# Fitting a small helical binder to a basic, greasy surface

The surface this binder covers mixes two characters. Lysines and arginines give it positive charge, while leucines, alanines and a valine on neighbouring loops offer greasy patches. Strand edges run alongside, with backbone groups free to hydrogen-bond. It belongs to a DUF2147 domain-containing protein, and the binder is a 68-residue helical miniprotein. Every structure and every outcome described here is a computational model's prediction; none has been observed in an experiment.

Target sequence: MGKIFIGALLLLGINTATFAADITGLWQTIDDKTGAPKAQVEIRKEANGTYAGKIIKVTPRPGYTPKEICDNCPAPYTNKPILGLDIATGLKQVDGLNYTGGKILDPNTGKVYGLKAKLSSTGKRLHMRGYLGVSALGRNQIWIRVE

Starting binder sequence: QYLADFIKNNNYDGAVLRVLRERNLLNDPELVSILKKYQEGKISLEEARDEFEKFLKRLAKEIEKESQ

The two are predicted to dock like this:
């Protein structure tokens, strides 16, 4: 009798692997004009429960030399090195796949957008929307999870 | 139509075109001017995106005011 109950409790205690990844990890961004790899962004969950992403790699391309300094950027980004910069901040997970309430900086133009993100059901693609005041007026990008 | 293609080719959300249509802005003189200058090579793609986004930012402020 006790062996069966212990076994059943252990089976109930099996770690139900929540294999639903969140957006933490390393992401490849893509140049929307050329389709070429542009940068790598590491997303982390902050102590306050929001998510932030910093540039950890910038990919040079033939005919394009990436900026090193955020020289046309507003505070708090003004004249910061682009490598290591938290370009995405304040994302809040609102359900398993959807994140809202963030901001994203384009370090090339210095423009700051509102940010929403949706994680694909496989966890491998991140649909980023940078929007202008209202979420309907925005641009979309897809970031690809790095192995 | 040039505006729809510009929106699609620059990865703006499909809702952008719908909002512009709902507000009768598809032939707005400012938008037409931006696209004409771009087509004639008088401004770059980045300049056209910048001007278009300035227009959209003003529109977003009007939409927000209506909801208050």

In the starting model, two parts of the binder do most of the work. The first is the loop after helix 1 together with the start of helix 2. There the binder's Asp13 forms a salt bridge with the target's Arg129, Tyr12 packs on Arg139, and Ala15, Val16 and Val19 cover Ala136 and Leu137. The second is helix 4, where Asp50 and Glu53 pair with the target's Lys111, and Leu56, Leu59, Ala60 and Ile63 lie over Leu132, Leu137, Gly133 and Val134. This design is the first baseline. Each candidate below edits the current baseline and is judged against it.

## V16T, E53Y and A60G

What happens when one greasy contact turns polar, one charged residue turns aromatic and one small residue gets smaller still? On the binder, Val16 packs on the target's Leu137. Glu53 has a salt bridge with Lys111, a hydrogen bond to Tyr113, and packing on Tyr113 and Leu132. Ala60 rests on Gly133 and Val134.

Together the edits are predicted to be strongly helpful, and the candidate becomes the baseline. Thr16 keeps Leu137 and adds a side-chain hydrogen bond to the backbone of Ala136. Tyr53 packs on Lys111, Tyr113 and Leu132 and hydrogen-bonds to the backbone of Val112, while Gly60 makes only light contact. A likely reason is that Tyr53 combines a broad ring with a polar group, suiting a mixed surface, but the three edits are not separated.

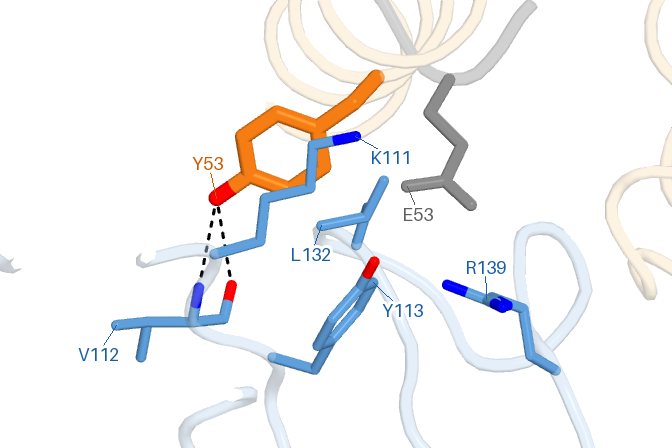
E53Y on the binder, with the old side chain in gray, the new one in orange and the target's Lys111, Val112, Tyr113, Leu132 and Arg139 in blue. In every panel, a dashed line is a polar contact in that particular model; only those that persist from model to model count as bonds in the text.

## N10R and E64Q

Can the end of helix 1 carry a positive charge while helix 4 gives up a negative one? The binder's Asn10 uses its backbone to hydrogen-bond to the target's Arg139, and Glu64 lightly touches Gly133 and Val134.

This pair is predicted to be harmful, so the baseline stays. Arg10 keeps the backbone bond but sits close to the target's Lys38, and Gln64 gains a hydrogen bond to the backbone of Gly133. Elsewhere, Tyr12 no longer packs on Arg139. Placing one positive charge near another probably costs something, though the model cannot say how much belongs to each edit.

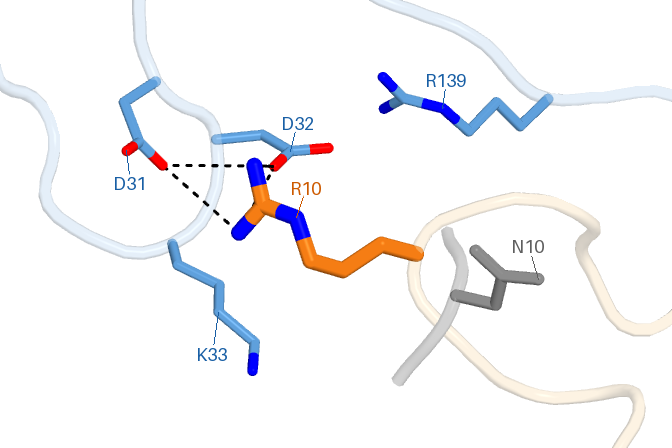
N10R on the binder, near the target's Asp31, Asp32, Lys33 and Arg139.

## Y12F and Y53K

How much do the two interface tyrosines matter if one loses its hydroxyl and the other becomes a lysine? In the baseline, the binder's Tyr12 packs on Leu132, Gly138 and Arg139 of the target, and Tyr53 packs on Lys111, Tyr113 and Leu132 while bonding to the backbone of Val112.

The prediction is strongly harmful, and the baseline is kept. The model finds no placement it trusts, so the new contacts can't be read. One plausible factor is that Lys53 would bring positive charge to a spot where the target already has Lys111.

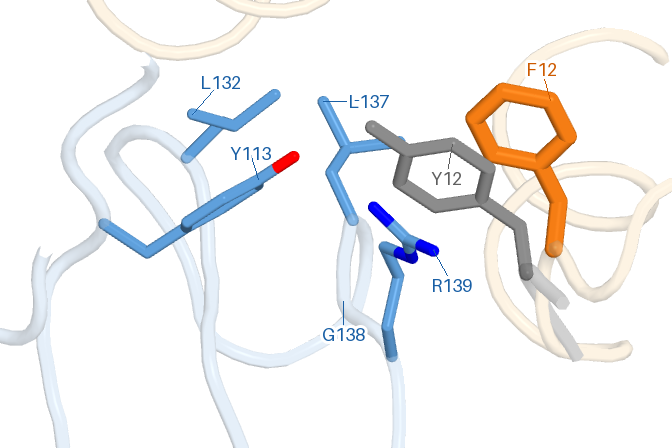
Y12F on the binder, laid onto the earlier design's pose, with the target's Tyr113, Leu132, Leu137, Gly138 and Arg139.

## N11P and D50E

Would a stiffer loop and a longer acid improve the fit? The binder's Asn11 brushes several target residues, among them Lys33 and Arg139, while Asp50 has only light contact with Lys111.

For this candidate the edits are predicted to be very harmful, and the baseline does not change. Glu50 does gain a salt bridge with Lys111, and Asp13 gains a backbone bond with Gly138. Yet Tyr12 loses its packing on Arg139, and Tyr53 loses its bond to Val112. Proline's rigidity may disturb the loop that positions Tyr12; the gained salt bridge, at any rate, does not rescue the candidate.

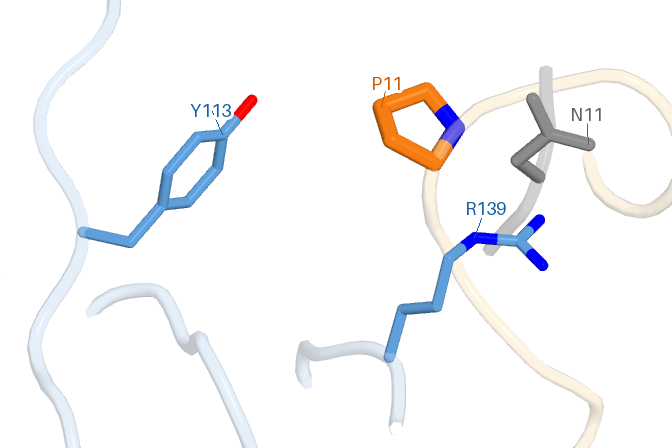
N11P on the binder, with the old binder laid onto the new pose and the target's Tyr113 and Arg139 drawn.

## N10R, Y12F and K57E

What if the loop gets an arginine and a phenylalanine while helix 4 swaps a positive charge for a negative one? The binder's Asn10 bonds to Arg139 through its backbone, Tyr12 packs on Leu132, Gly138 and Arg139, and Lys57 grazes Leu132.

Strong harm is predicted, so the baseline remains. Arg10 keeps the backbone bond, Glu57 still only grazes Leu132, and Phe12 packs on Leu132, Leu137 and Gly138 but no longer on Arg139. That loss may contribute, but these contacts do not explain so large a drop.

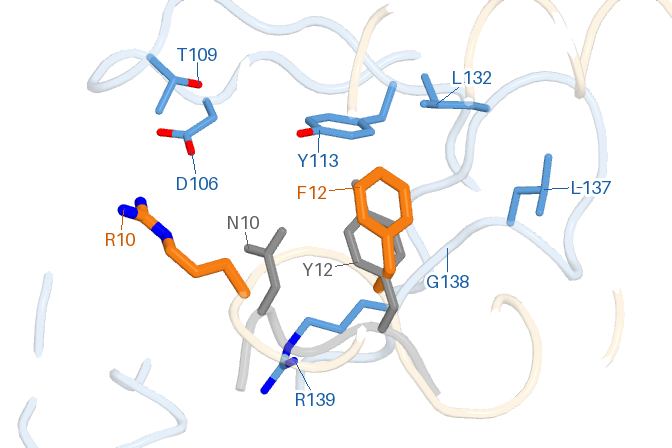
Y12F and N10R on the binder, with the target's Asp106, Thr109, Tyr113, Leu132, Leu137, Gly138 and Arg139.

## D13Y and R49H

Could a large ring do more than a small acid at the loop? The binder's Asp13 holds a salt bridge with the target's Arg129, and Arg49 sits close to Lys33, positive against positive.

The model expects these edits to be severely harmful, leaving the baseline in place. This happens even though Tyr13 touches far more, packing on Arg129, Ala136, Gly138, Arg139 and Asn140, and His49 packs on Lys111. A likely cost is the lost negative charge opposite Arg129, which added contact does not appear to repay.

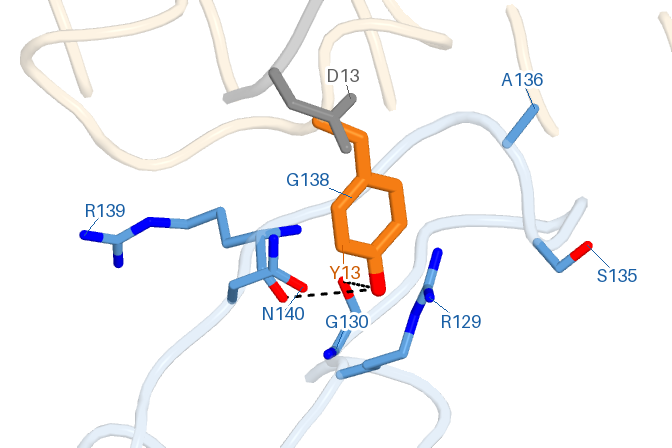
D13Y on the binder, among the target's Arg129, Gly130, Ser135, Ala136, Gly138, Arg139 and Asn140.

## N10Q and Y12E

Since the target is basic here, might an acid at position 12 serve better than a tyrosine? The binder's Asn10 offers its backbone bond to Arg139, and Tyr12 packs on Leu132, Gly138 and Arg139.

Again the prediction is one of great harm, and the baseline stands. No reliable pose emerges, so there are no contacts to compare. Glutamate would bring a suitable charge but no aromatic ring, and losing that ring beside Leu132 may matter more.

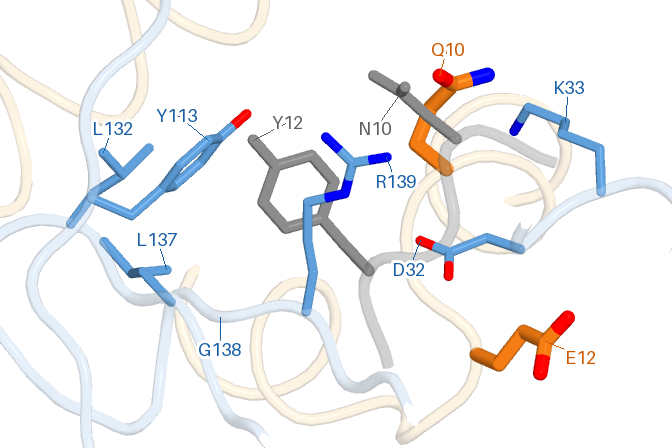
Y12E and N10Q on the binder, laid onto the earlier design's pose, with the target's Asp32, Lys33, Tyr113, Leu132, Leu137, Gly138 and Arg139.

## D13Y and G60E

How does tyrosine at position 13 fare alongside a bulky acid on helix 4? The binder's Asp13 pairs with Arg129, while Gly60 lies lightly against Leu132, Gly133, Val134 and Leu137.

These edits, too, are predicted to be highly harmful, and the baseline is unchanged. The model can't place the binder with confidence. Besides the lost charge at 13, Glu60 would put a large charged group into a mostly greasy area, which is a reasonable suspect but not an isolated one.

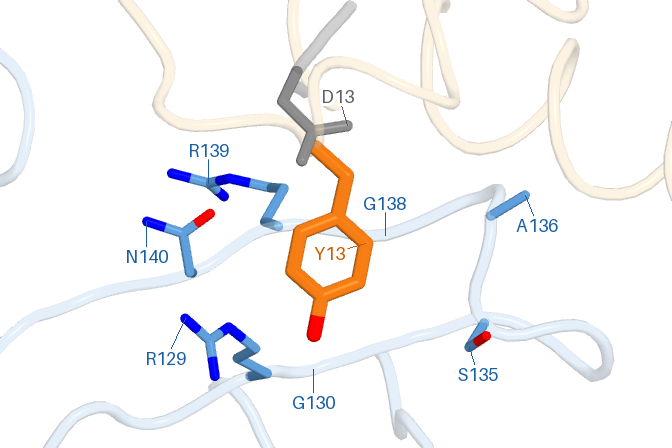
D13Y on the binder, with the target's Arg129, Gly130, Ser135, Ala136, Gly138, Arg139 and Asn140.

## A15D and E64K

What follows from adding a negative charge on helix 2 and reversing one on helix 4? The binder's Ala15 packs on the target's Ala136, and Glu64 makes slight contact with Gly133 and Val134.

The pair is predicted to be helpful, and this candidate becomes the new baseline. Asp15 still packs on Ala136, and Lys64 touches the same two residues as lightly as before. The contacts therefore do not explain the gain, nor do they show which edit supplies it.

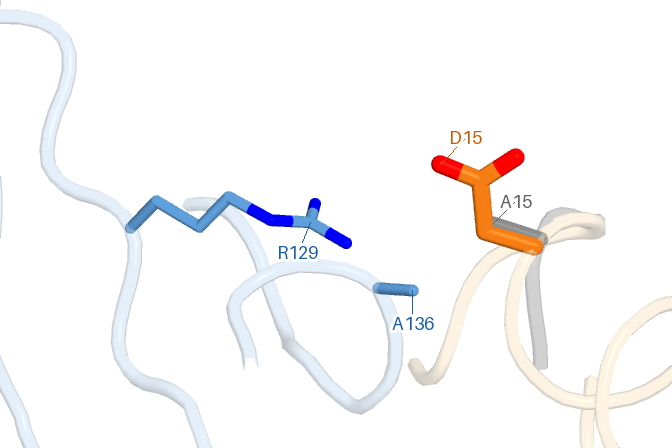
A15D on the binder, near the target's Arg129 and Ala136.

## Y2I and Y53E

Does position 53 need its ring, or will an acid facing Lys111 do? The binder's Tyr2 has no steady contact with the target. Tyr53 packs on Lys111, Tyr113 and Leu132 and bonds to the backbone of Val112.

A strongly harmful effect is predicted, so the edits are dropped. Glu53 looks well connected, with salt bridges to Lys111 and Arg139, a hydrogen bond to Tyr113, and packing on Tyr113 and Leu132. The likely loss is the ring's packing on Lys111 along with the Val112 bond. Since Tyr2 lies off the interface, position 53 is the likelier source, although Y2I could still affect the binder's own fold.

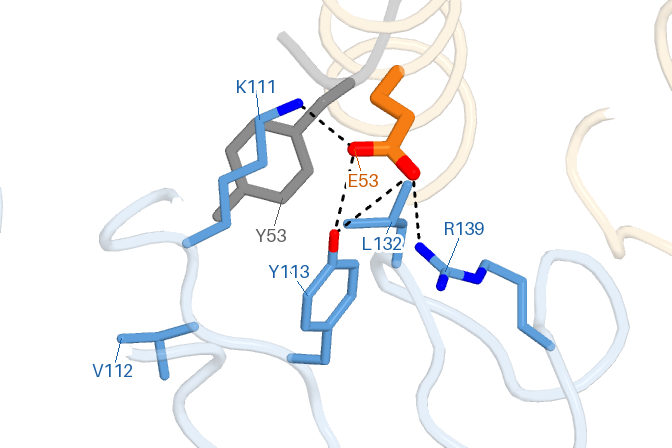
Y53E on the binder, with the target's Lys111, Val112, Tyr113, Leu132 and Arg139.

## Y12K and R49M

What if the positive charge moves from helix 4 to the loop? The binder's Tyr12 packs on Gly138 and Arg139, and Arg49 lies near Lys33.

The candidate is predicted to be much more harmful than helpful, and the baseline holds. Lys12 now only grazes Lys33, Met49 only grazes Lys111, and the backbone bonds from Asn10 and Thr16 disappear. Lysine offers no ring and adds positive charge to a basic patch, which probably weakens the predicted fit.

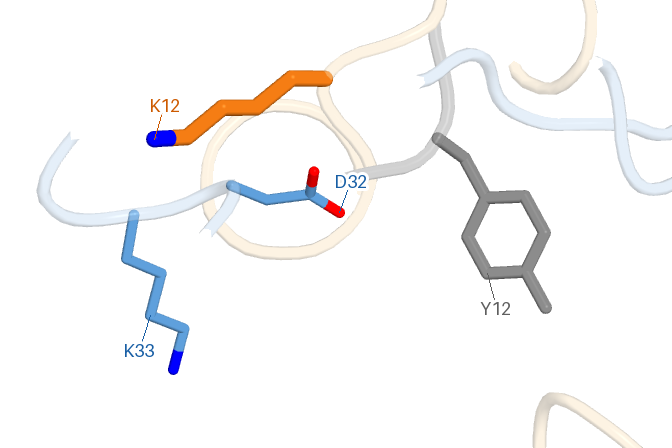
Y12K on the binder, with the old binder laid onto the new pose and the target's Asp32 and Lys33 drawn.

## Y12N, T16G and I63L

Can smaller residues at 12 and 16 be tolerated while one greasy side chain is exchanged for another? The binder's Tyr12 packs on Gly138 and Arg139. Thr16 shares a backbone bond with Ala136 and packs on Leu137, and Ile63 packs on Val134.

Heavy harm is the prediction, and the baseline persists. Asn12 packs on Lys33 and bonds to Arg139 through its backbone, Gly16 barely reaches Leu137, and Leu63 keeps Val134. The backbone bonds of Asn10 and Thr16 are lost, as is Leu56's packing on Leu132. Less side-chain surface at 12 and 16 is a probable cause.

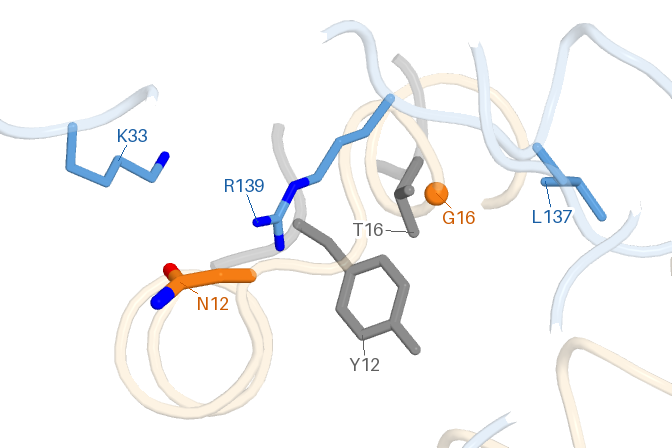
Y12N and T16G on the binder, with the old binder laid onto the new pose and the target's Lys33, Leu137 and Arg139 drawn.

## N11G and D50W

What does a looser loop do beside a large ring on helix 4? The binder's Asn11 only skims the target, and Asp50 has a salt bridge with Lys111.

Together these edits are predicted to be helpful, and they are carried into the baseline. Gly11 barely meets Arg139, Asp13 gains a backbone bond with Gly138, and Trp50 packs on Lys111 in place of the salt bridge. Trp50's broad surface may suit the long lysine side chain, though N11G could share the credit.

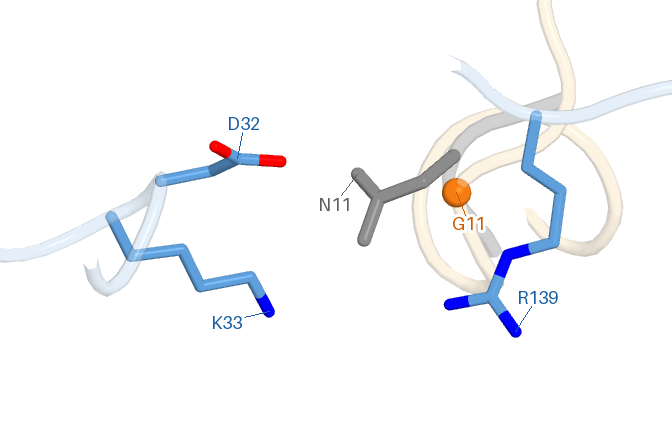
N11G on the binder, near the target's Asp32, Lys33 and Arg139.

## L59F and K61E

Is there room for a ring where a leucine sits, with a charge reversed nearby? The binder's Leu59 packs on Leu137, and Lys61 just touches Gly133.

The edits are predicted to be harmful, and the baseline is retained. Phe59 still packs on Leu137, and Glu61 still just touches Gly133. With so little altered, the contacts offer no explanation.

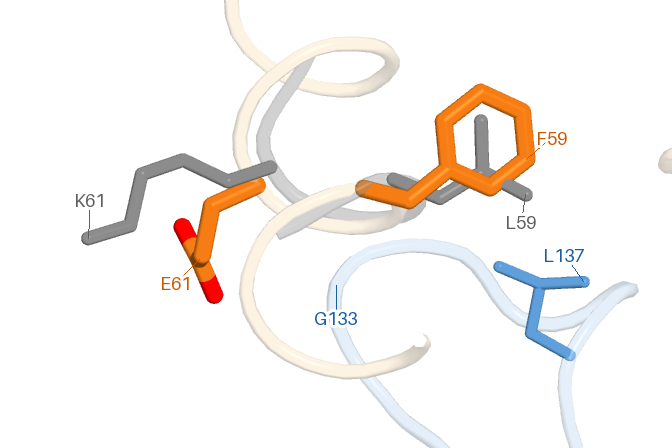
L59F and K61E on the binder, with the target's Gly133 and Leu137.

## L56I and K57V

Could reshaped, greasier side chains improve the cover over Leu132? The binder's Leu56 packs on that residue, while Lys57 only brushes it.

Large harm is predicted, and the baseline is kept. Ile56 reaches both Leu132 and Leu137, and Val57 now packs on Leu132, yet Tyr53 loses its packing on Tyr113. That loss may be part of the cost, but it hardly accounts for all of it.

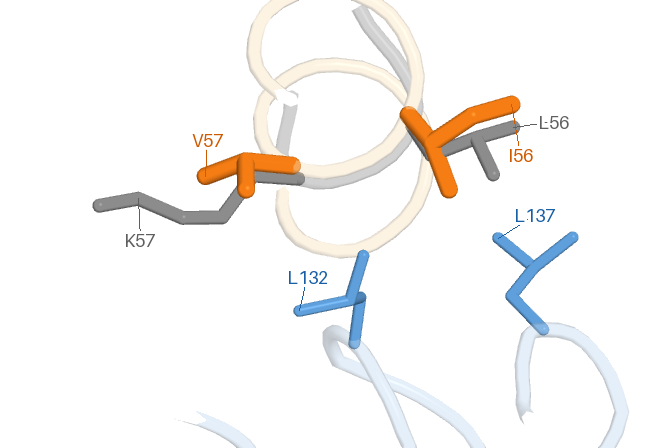
L56I and K57V on the binder, with the target's Leu132 and Leu137.

## G11W, W50Q and Y53V

What if a ring is placed in the loop while two are removed from helix 4? The binder's Gly11 barely touches Arg139, Trp50 packs on Lys111, and Tyr53 packs on Lys111, Tyr113 and Leu132 with its bond to Val112.

The combination is predicted to be profoundly harmful, and the baseline stays. No dependable pose is found. Losing both helix 4 rings probably removes much of the packing around Lys111, though a bulky Trp11 may also contribute.

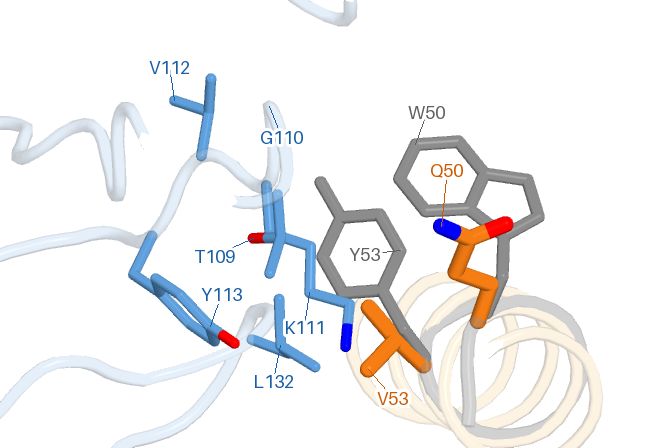
Y53V and W50Q on the binder, laid onto the earlier design's pose, with the target's Thr109, Gly110, Lys111, Val112, Tyr113 and Leu132.

## The best design

The overall best is the baseline set by N11G and D50W, which also carries V16T, E53Y, A60G, A15D and E64K. It is predicted to be a large improvement on the starting design.

Final binder sequence: QYLADFIKNNGYDGDTLRVLRERNLLNDPELVSILKKYQEGKISLEEARWEFYKFLKRLGKEIKKESQ

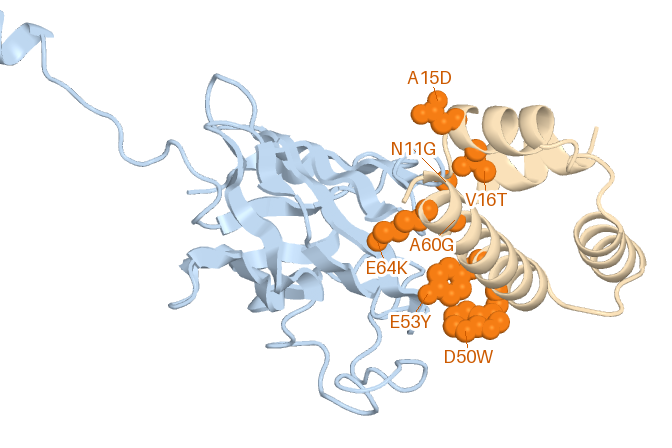
The whole final complex, with the target in pale blue, the binder in pale orange and the side chains that differ from the start as orange spheres.

## What this target wants from a binder

The predictions favor an aromatic, partly polar side chain at position 53. Tyrosine there spans Lys111, Tyr113 and Leu132 and bonds to Val112's backbone; lysine, glutamate and valine all appear in strongly harmful candidates. Tryptophan at 50 is also favored beside Lys111, though it arrived together with Gly11.

In the loop, keep Tyr12: phenylalanine, glutamate, lysine and asparagine all fail, though always alongside other edits. Keep Asp13 opposite Arg129, where tyrosine fails twice. The final model also shows Asp15 in a salt bridge with Arg129, so negative charge seems welcome there. Position 10 contributes through its backbone, and arginine there appears only in harmful candidates. Glycine at 11 looks safer than proline or tryptophan.

Thr16 and Val19 cover Leu137, with Thr16 also sharing a backbone bond with Ala136. On helix 4, greasy side chains at 56, 59 and 63 cover Leu132, Leu137 and Val134, and the predictions give no reason to replace the original leucines and isoleucine.

Avoid adding positive charge near the target's lysines and arginines, and avoid trading Tyr53's ring for a salt bridge. More contacts alone are no guarantee: several harmful candidates gain them. Because nearly every candidate combines edits, these remain leanings to test one position at a time.